User: A tryptophan sits in a target loop, right beside a phenylalanine. How does a nanobody fit this site on the putative toxin-antitoxin system toxin component, PIN family, from the DPANN group?

Target: MTKIKAVLDTNIILSSIFWRGKEHEVVKKGLEGDYVLVTSKDIVDEVVRTLRDKFRFPEDKIEELLALLKNFCEIITIKTRLKIVTEDPTDDKIIETAVDGNADFIVTGDKHLLKLKEHKGIKIMSSGEFLELIGR

Starting nanobody: QVQLAESGGGLVQPGGSLRLSCSASGGTDRIVYMGWYRQAPGKQRELVASIILGRFIFTNYADSVKGRFTISRDNVEKRVYLEMNNLKPEDTAVYYCNAKTLDDEYWGQGTQVTVSS

The predicted pose of the binder on its target:
């Protein structure tokens, strides 16, 4: 049986850096291999830009994060540009990553994405729901 | 909404010291960054010092204040301090507290620091 694949919303990744909550646990389990954490260059670039420019993270800490993502995540390059009906363009890259990465799930706290519940067979859920799903 | 209150500004002679304080109130659980910025007349607002709040503590300082200023936080309260030592006339400015969540940014009203003979 192949492991389930999930894409994490940018804010899940960012929140996991600052707090030891459900978002941190979701990211930790992905890095440990409990599920396949799928992400994209576009999502990674947004995380890095936010840490560097908004929060002024030290460059050596950003490089450590990049190494973790490269070593323990499936990082794809988005090839499909969807005309998506979401109200927030940043939501498009999450869905595009999930489609092109063949993800089973999208994990997000964004109410607009959560209201969709599903896109092309990809289920959309909160961090809490996802942690319950993977049984840990 | 987060609200920020600065205190501790004033008039001091060159070489003197001041300690600024910034307290945050309102929805403060999501604040991950606090910082001090300053603006002198006719100049752009510039970063003085910043601190990450959360699992990690990372500080940043403007080159002009390194070794003279120290940013710190109160572990119990959502409060940040700027200890300013060996003050120089060029440190004269309005000092603003800044706080950031993942989604939002907040500013205080500012406190005047004047370094004059």
């Amino acid at each position: 049986m192949t492991k389930i694949k999930a894409v994490l919303d940018t804010n899940i990744i960012l929140s996991s850096i600052f707090w030891r909550g459900k978002e941190h646990e979701v990211v930790k389990k992905g890095l440990e291999g409990d599920y396949v954490l799928v992400t994209s260059k576009d999502i990674v670039d947004e995380v890095v830009r936010t840490l560097r420019d908004k929060f002024r993270f030290p460059e050596d800490k950003i490089e450590e994060l990049l190494a973790l993502l490269k070593n323990f995540c499936e990082i794809i390059t988005i090839k499909t540009r969807l005309k998506i009906v979401t109200e927030d363009p940043t939501d498009d890259k999450i869905i595009e990553t999930a489609v092109d990465g063949n993800a089973d799930f999208i994990v997000t706290g964004d109410k607009h994405l959560l209201k969709l519940k599903e896109h092309k067979g990809i289920k959309i859920m909160s961090s809490g729901e996802f942690l319950e799903l993977i049984g840990r | 909404q987060v609200q920020l209150a600065e205190s501790g500004g004033g008039l001091v002679q060159p070489g003197g010291s001041l300690r600024l304080s910034c307290s945050a109130s309102g929805g403060t659980d999501r604040i991950v960054y606090m910082g001090w910025y300053r603006q002198a007349p006719g100049k752009q607002r510039e970063l003085v010092a910043s601190i990450i709040l959360g699992r990690f503590i990372f500080t940043n300082y403007a080159d002009s204040v390194k070794g003279r200023f120290t940013i710190s936080r109160d572990n119990v309260e959502k409060r940040v301090y700027l200890e300013m030592n060996n003050l120089k006339p060029e440190d004269t400015a309005v000092y603003y507290c800044n706080a950031k969540t993942l989604d939002d940014e907040y500013w205080g009203q500012g406190t005047q620091v004047t370094v004059s003979s």

Advisor: Its CDR loops meet that tryptophan, target W19, along with target F18, F55 and F57. Numbering runs sequentially along each chain, without an antibody scheme. All structures and binding effects here are computed, not measured.

User: What about R30->K + D103->E? Binder R30 rests on target W19, and D103 hydrogen-bonds to target N11.

Advisor: Predicted binding is about level, so the parent sequence stays. K30 only grazes the tryptophan, while E103 keeps the hydrogen bond. Both edits preserve charge, which may explain the tolerance.

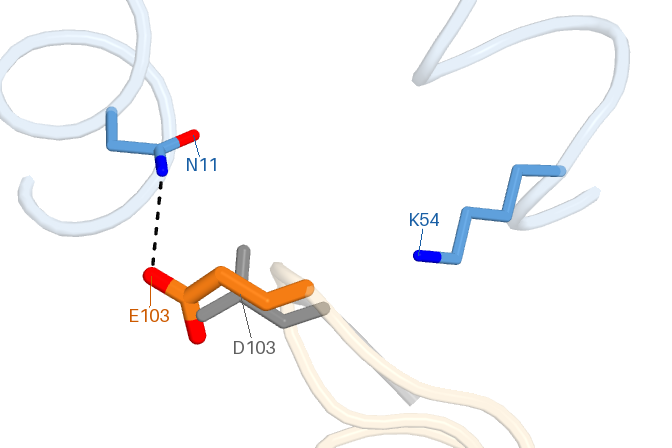
D103->E near target N11 and K54, with the old side chain gray, the new one orange and target residues blue. Throughout, dashed lines are the polar contacts of just the one model drawn; the text counts only contacts that most of the models share.

User: And V32->L + K100->A? V32 contacts target F18, W19 and F55; K100 lies against target K54 and hydrogen-bonds to its backbone.

Advisor: This is expected to be a much weaker binder, with no reliable placement on the target. Crowding at 32 or losing the lysine's bond could be responsible.

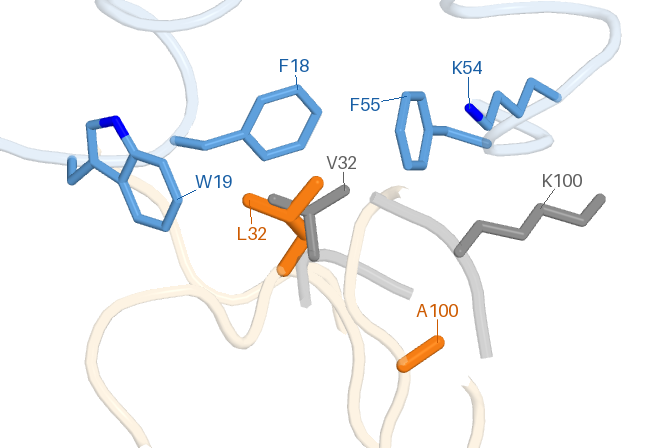
V32->L + K100->A with target F18, W19, K54 and F55.

User: L102->T? This CDR3 leucine touches target L14, S15, F18, W19 and F55, and its backbone bonds to target K54.

Advisor: That is expected to hurt badly, and the binding pose becomes uncertain. Threonine is probably too short and polar for this largely hydrophobic patch.

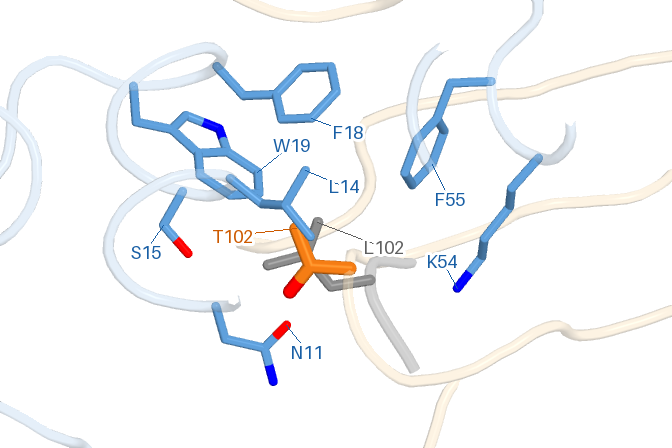
L102->T amid target L14, F18, W19 and F55.

User: What does Y33->R do? The CDR1 tyrosine leans on target F55.

Advisor: A much weaker binder is expected, with no dependable pose. Target K54 and R56 are nearby, so the added positive charge may be repelled.

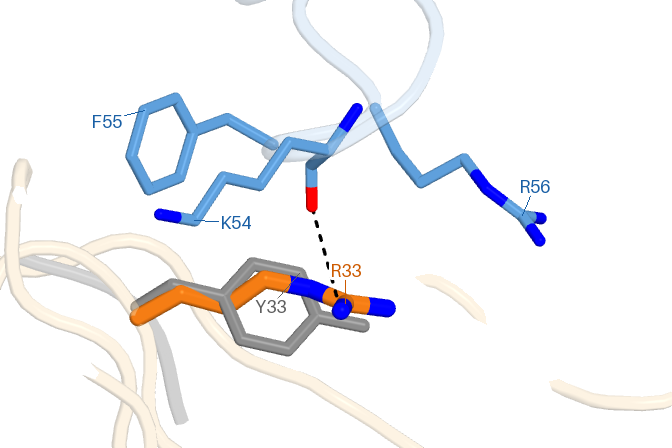
Y33->R beside target K54, F55 and R56.

User: How about L102->V, replacing the leucine against target L14, S15, F18, W19 and F55?

Advisor: It is expected to hurt, so the parent sequence stands. Valine touches target N11, L14 and F18 and keeps the backbone bond, but loses target S15, W19 and F55. Being hydrophobic seems insufficient without reach.

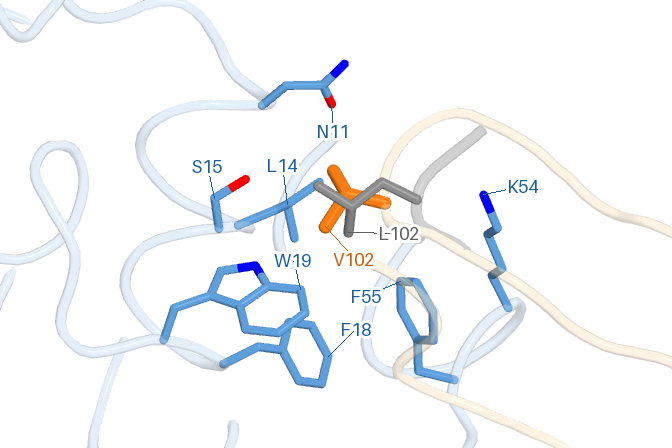
L102->V amid target N11, L14, F18, W19 and F55.

User: V32->A + F58->P? V32 meets target F18, W19 and F55, while binder F58 covers target F57, P58 and K61.

Advisor: Little change is expected, and neither edit is kept. Alanine retains all three aromatic partners. The new proline merely brushes target P58, but binder I57 picks up target K61, perhaps compensating.

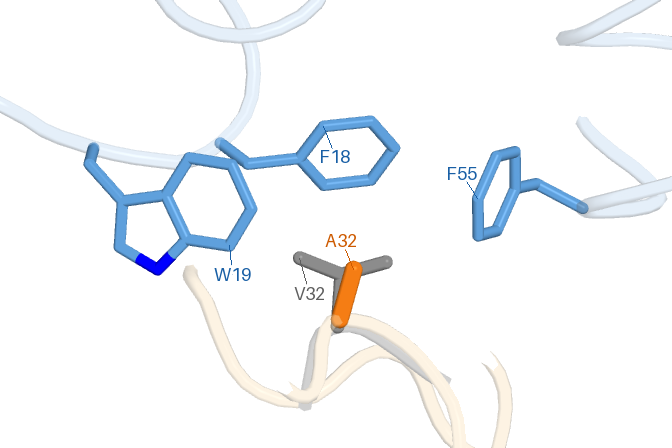
V32->A with target F18, W19 and F55.

User: What about I57->G? This CDR2 isoleucine has no lasting target contact.

Advisor: The edit is expected to help, and it enters the parent sequence. Glycine makes no steady contact either, but binder F56 now meets target F18 and F57, while binder I52 and R55 leave target F18. Glycine's flexibility may let the loop settle differently.

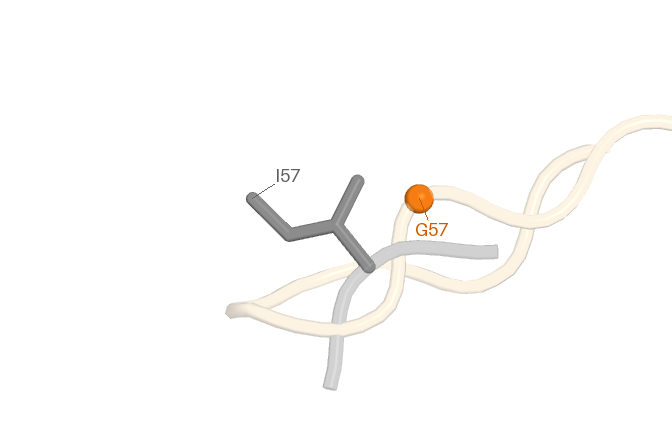
I57->G, with no target residue close enough to draw.

User: And I52->L + F58->L? I52 touches target F55 and F57; F58 spans target F57, P58 and K61.

Advisor: Together they are expected to hurt severely. L52 keeps both partners, whereas L58 holds only target P58. The lost ring coverage is a plausible cause, though neither edit is isolated.

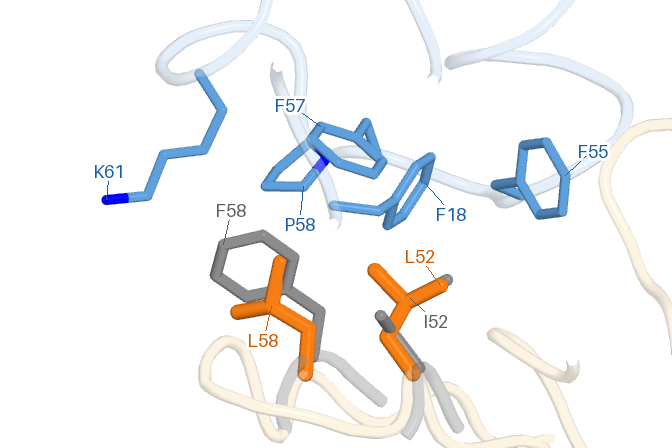
I52->L + F58->L with target F18, F55, F57, P58 and K61.

User: R30->K + F56->S? R30 lies on target W19, and binder F56 on target I17, F18 and F57.

Advisor: Expect a far weaker binder. K30 hardly reaches the tryptophan and S56 has no steady contact, although binder I52 regains target F18. Since R30->K was tolerated in an earlier pair, losing the hydrophobic ring is the likelier cause.

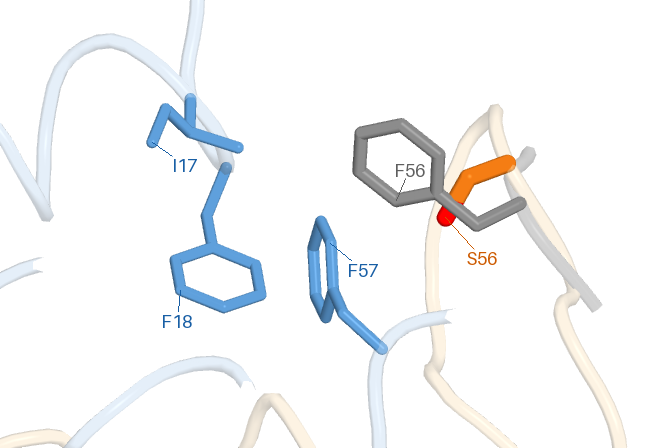
F56->S near target I17, F18 and F57.

User: What comes of V32->N + L53->F? V32 touches target F18, W19 and F55; L53 has no regular partner.

Advisor: This is expected to be a stronger binder and becomes the parent sequence. F53 takes up target W19, while N32 keeps target F18 and F55. Binder I52 and R55 return to target F18, R55 adding a backbone hydrogen bond. Binder F56 leaves target F18, and L102 leaves target W19. The new aromatic contact may contribute, but the credit belongs to the pair.

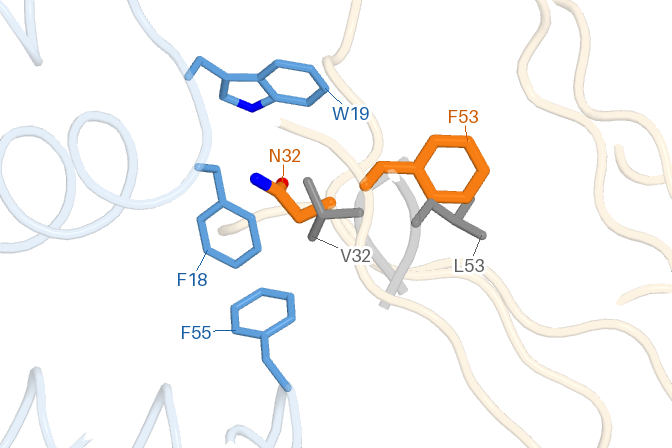
V32->N + L53->F with target F18, W19 and F55.

User: F56->S + L102->P? F56 now touches target I17 and K61. L102 meets target N11, L14, S15 and F55, with its backbone bond to target K54.

Advisor: These are expected to hurt greatly, leaving no trustworthy pose. Both remove sizeable hydrophobic side chains, and proline also lacks the backbone NH that may supply that bond.

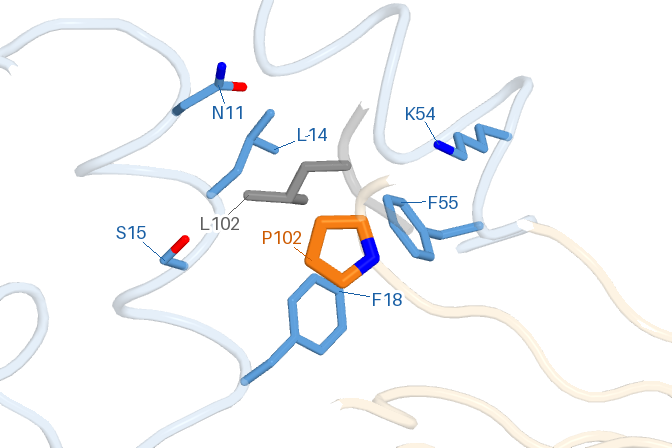
L102->P amid target N11, L14, S15, K54 and F55.

User: How does N32->A + Y33->E fare? N32 contacts target F18 and F55, and Y33 contacts target F55.

Advisor: The pair is expected to help, and both join the parent sequence. E33 stays on target F55 and forms a salt bridge with target R56, while A32 adds target W19. Binder R55 gains a bond to the backbone of target S16, and N60 settles against target R56. Binder R30 leaves target W19, and K100 lies near the like-charged target R56. Charge pairing would fit the opposite result for arginine at 33, though alanine may share the credit.

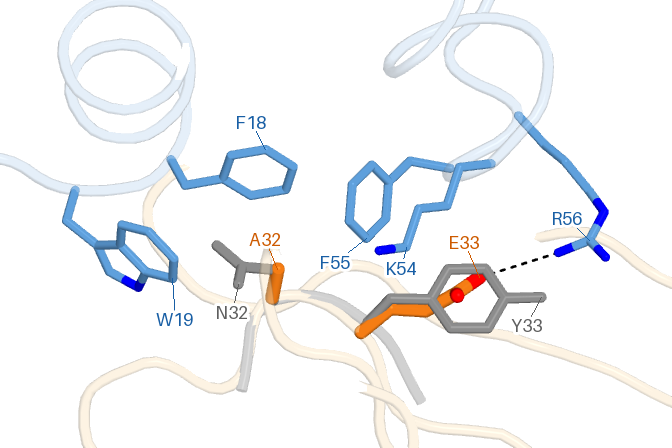
N32->A + Y33->E with target F18, W19, K54, F55 and R56.

User: A32->W + T101->V? A32 sits against target F18, W19 and F55, and T101's backbone bonds to target K54.

Advisor: The result is expected to be a much weaker binder. W32 additionally reaches target L14 and S15, and V101 keeps its bond. However, binder L47 loses target R56, and N60 and K100 lose their hydrogen bonds to the target backbone. The bulky ring may wedge that side away.

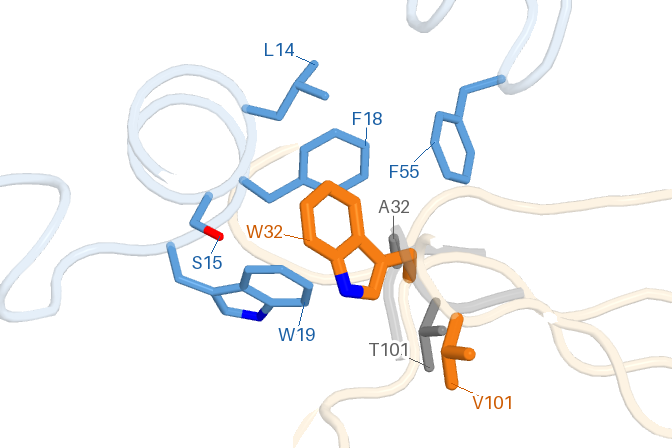
A32->W + T101->V with target L14, S15, F18, W19 and F55.

User: And F53->L + F58->L? F53 now only skims target F18; F58 covers target F57, P58 and K61.

Advisor: Expect this to hurt considerably. L53 still skims target F18, but L58 scarcely reaches target P58. Binder F56 also loses target K61, and N60 loses target R56. Suspicion falls on leucine at 58, shared with an earlier unfavorable step.

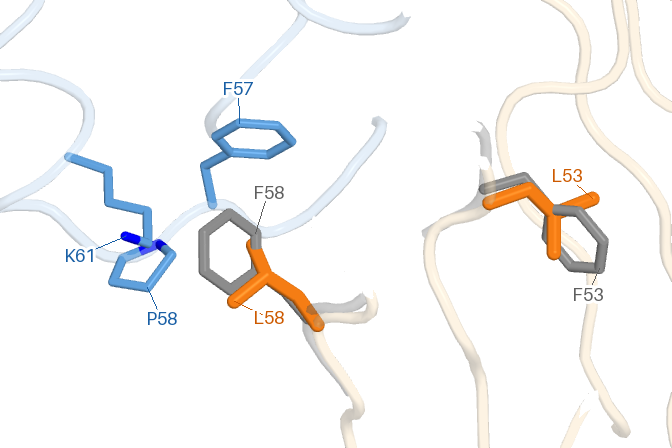
F53->L + F58->L with target F57, P58 and K61.

User: What about F53->M + F56->L? F53 grazes target F18, and F56 touches target I17, F57 and K61.

Advisor: Binding is expected to hold roughly steady, so the parent sequence remains. M53 has no stable contact, and binder R55 loses target S16 and F18, while R30 regains target W19. L56 keeps target I17 and F57, suggesting that a nonaromatic hydrophobe can serve here.

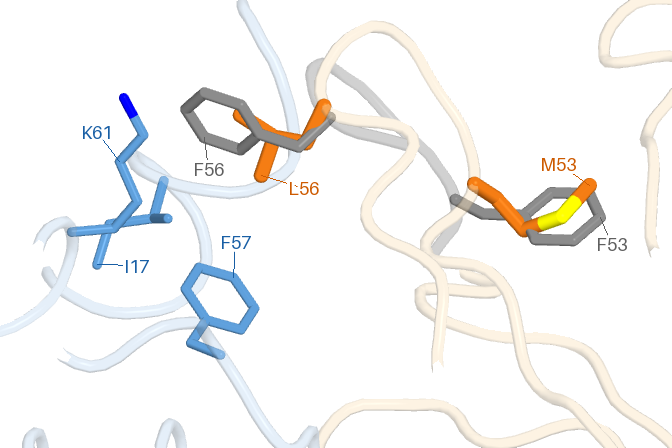
F53->M + F56->L with target I17, F57 and K61.

User: D29->P + L102->F? D29 brushes target W19. L102 contacts target N11, L14, S15, F18, W19 and F55, plus target K54 through its backbone.

Advisor: No real difference is expected, and neither is adopted. P29 has no steady contact, and binder R55 and N60 each lose a hydrogen bond. F102 preserves all of leucine's contacts, so the patch apparently accepts a larger hydrophobe.

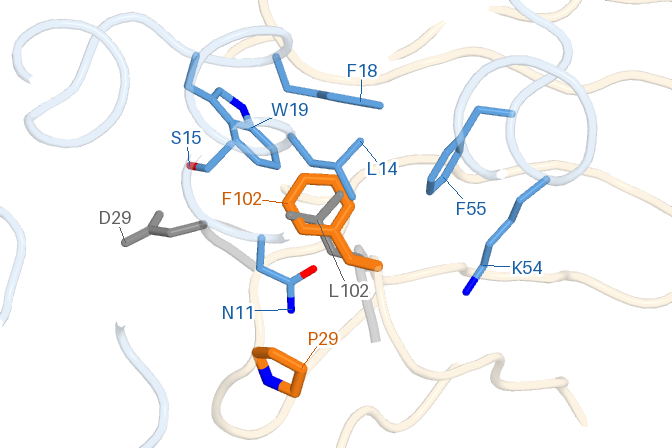
D29->P + L102->F with target L14, F18, W19 and F55.

User: What does I52->W do? The isoleucine nestles against target F18, F55 and F57.

Advisor: It is expected to hurt substantially. Tryptophan keeps those partners, adds target P58 and hydrogen-bonds to the backbone of target F55. Yet binder R55 loses target S16 and W19, and F56 loses target K61. Its bulk probably displaces its CDR2 neighbors.

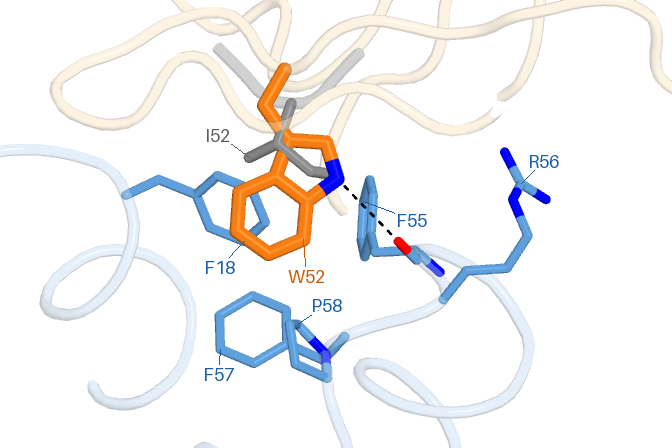
I52->W amid target F18, F55, R56, F57 and P58.

User: And I31->V + L102->V? I31 lightly touches target W19; L102 spans target N11, L14, S15, F18, W19 and F55.

Advisor: A weaker binder is expected. V31 keeps its light touch, while V102 retains only target N11, L14 and the backbone bond. Short reach at 102 again looks responsible, as when that edit stood alone.

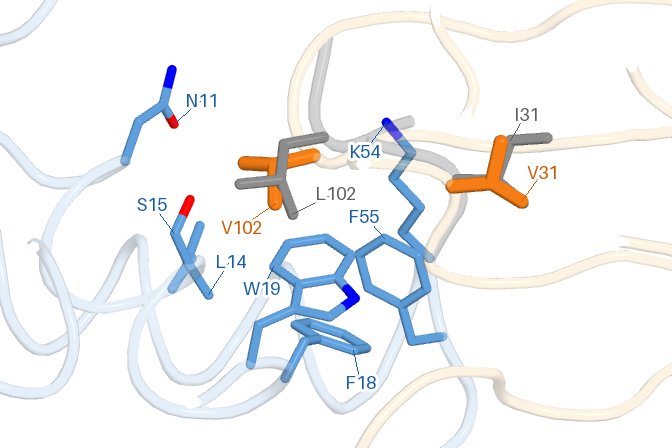
I31->V + L102->V with target N11, L14, F18, W19 and F55.

User: Which design is best overall, and what does this target want?

Advisor: The best carries V32->A + Y33->E + L53->F + I57->G. It is expected to be a much stronger binder than the start, with a confidently modelled interface.

Best design: QVQLAESGGGLVQPGGSLRLSCSASGGTDRIAEMGWYRQAPGKQRELVASIIFGRFGFTNYADSVKGRFTISRDNVEKRVYLEMNNLKPEDTAVYYCNAKTLDDEYWGQGTQVTVSS

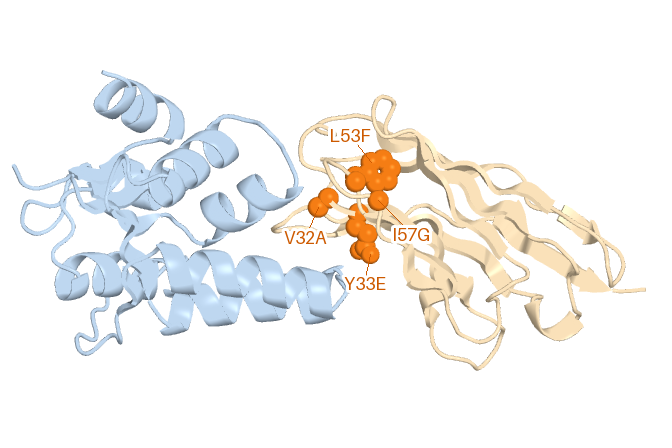
The final complex, target pale blue and binder pale orange, with side chains that differ from the start as orange spheres.

The predictions favor hydrophobic side chains of the right size around target F18, W19, F55 and F57. On the binder, that means leucine or phenylalanine at 102, a small residue at 32, isoleucine at 52, and phenylalanine or leucine at 56. They favor glycine at 57 and retaining F58, although proline there was tolerated in one pair. The evidence for F53 is less firm.

Around this core, they favor glutamate at binder 33 facing target R56. Binder R55, N60 and CDR3 residues 100 to 102 bond to the target backbone, and D103 to target N11.

They argue against arginine at 33, tryptophan at 52, and valine or threonine at 102. From paired edits only, they also disfavor bulk at 32, serine at 56, leucine at 58 and proline at 102.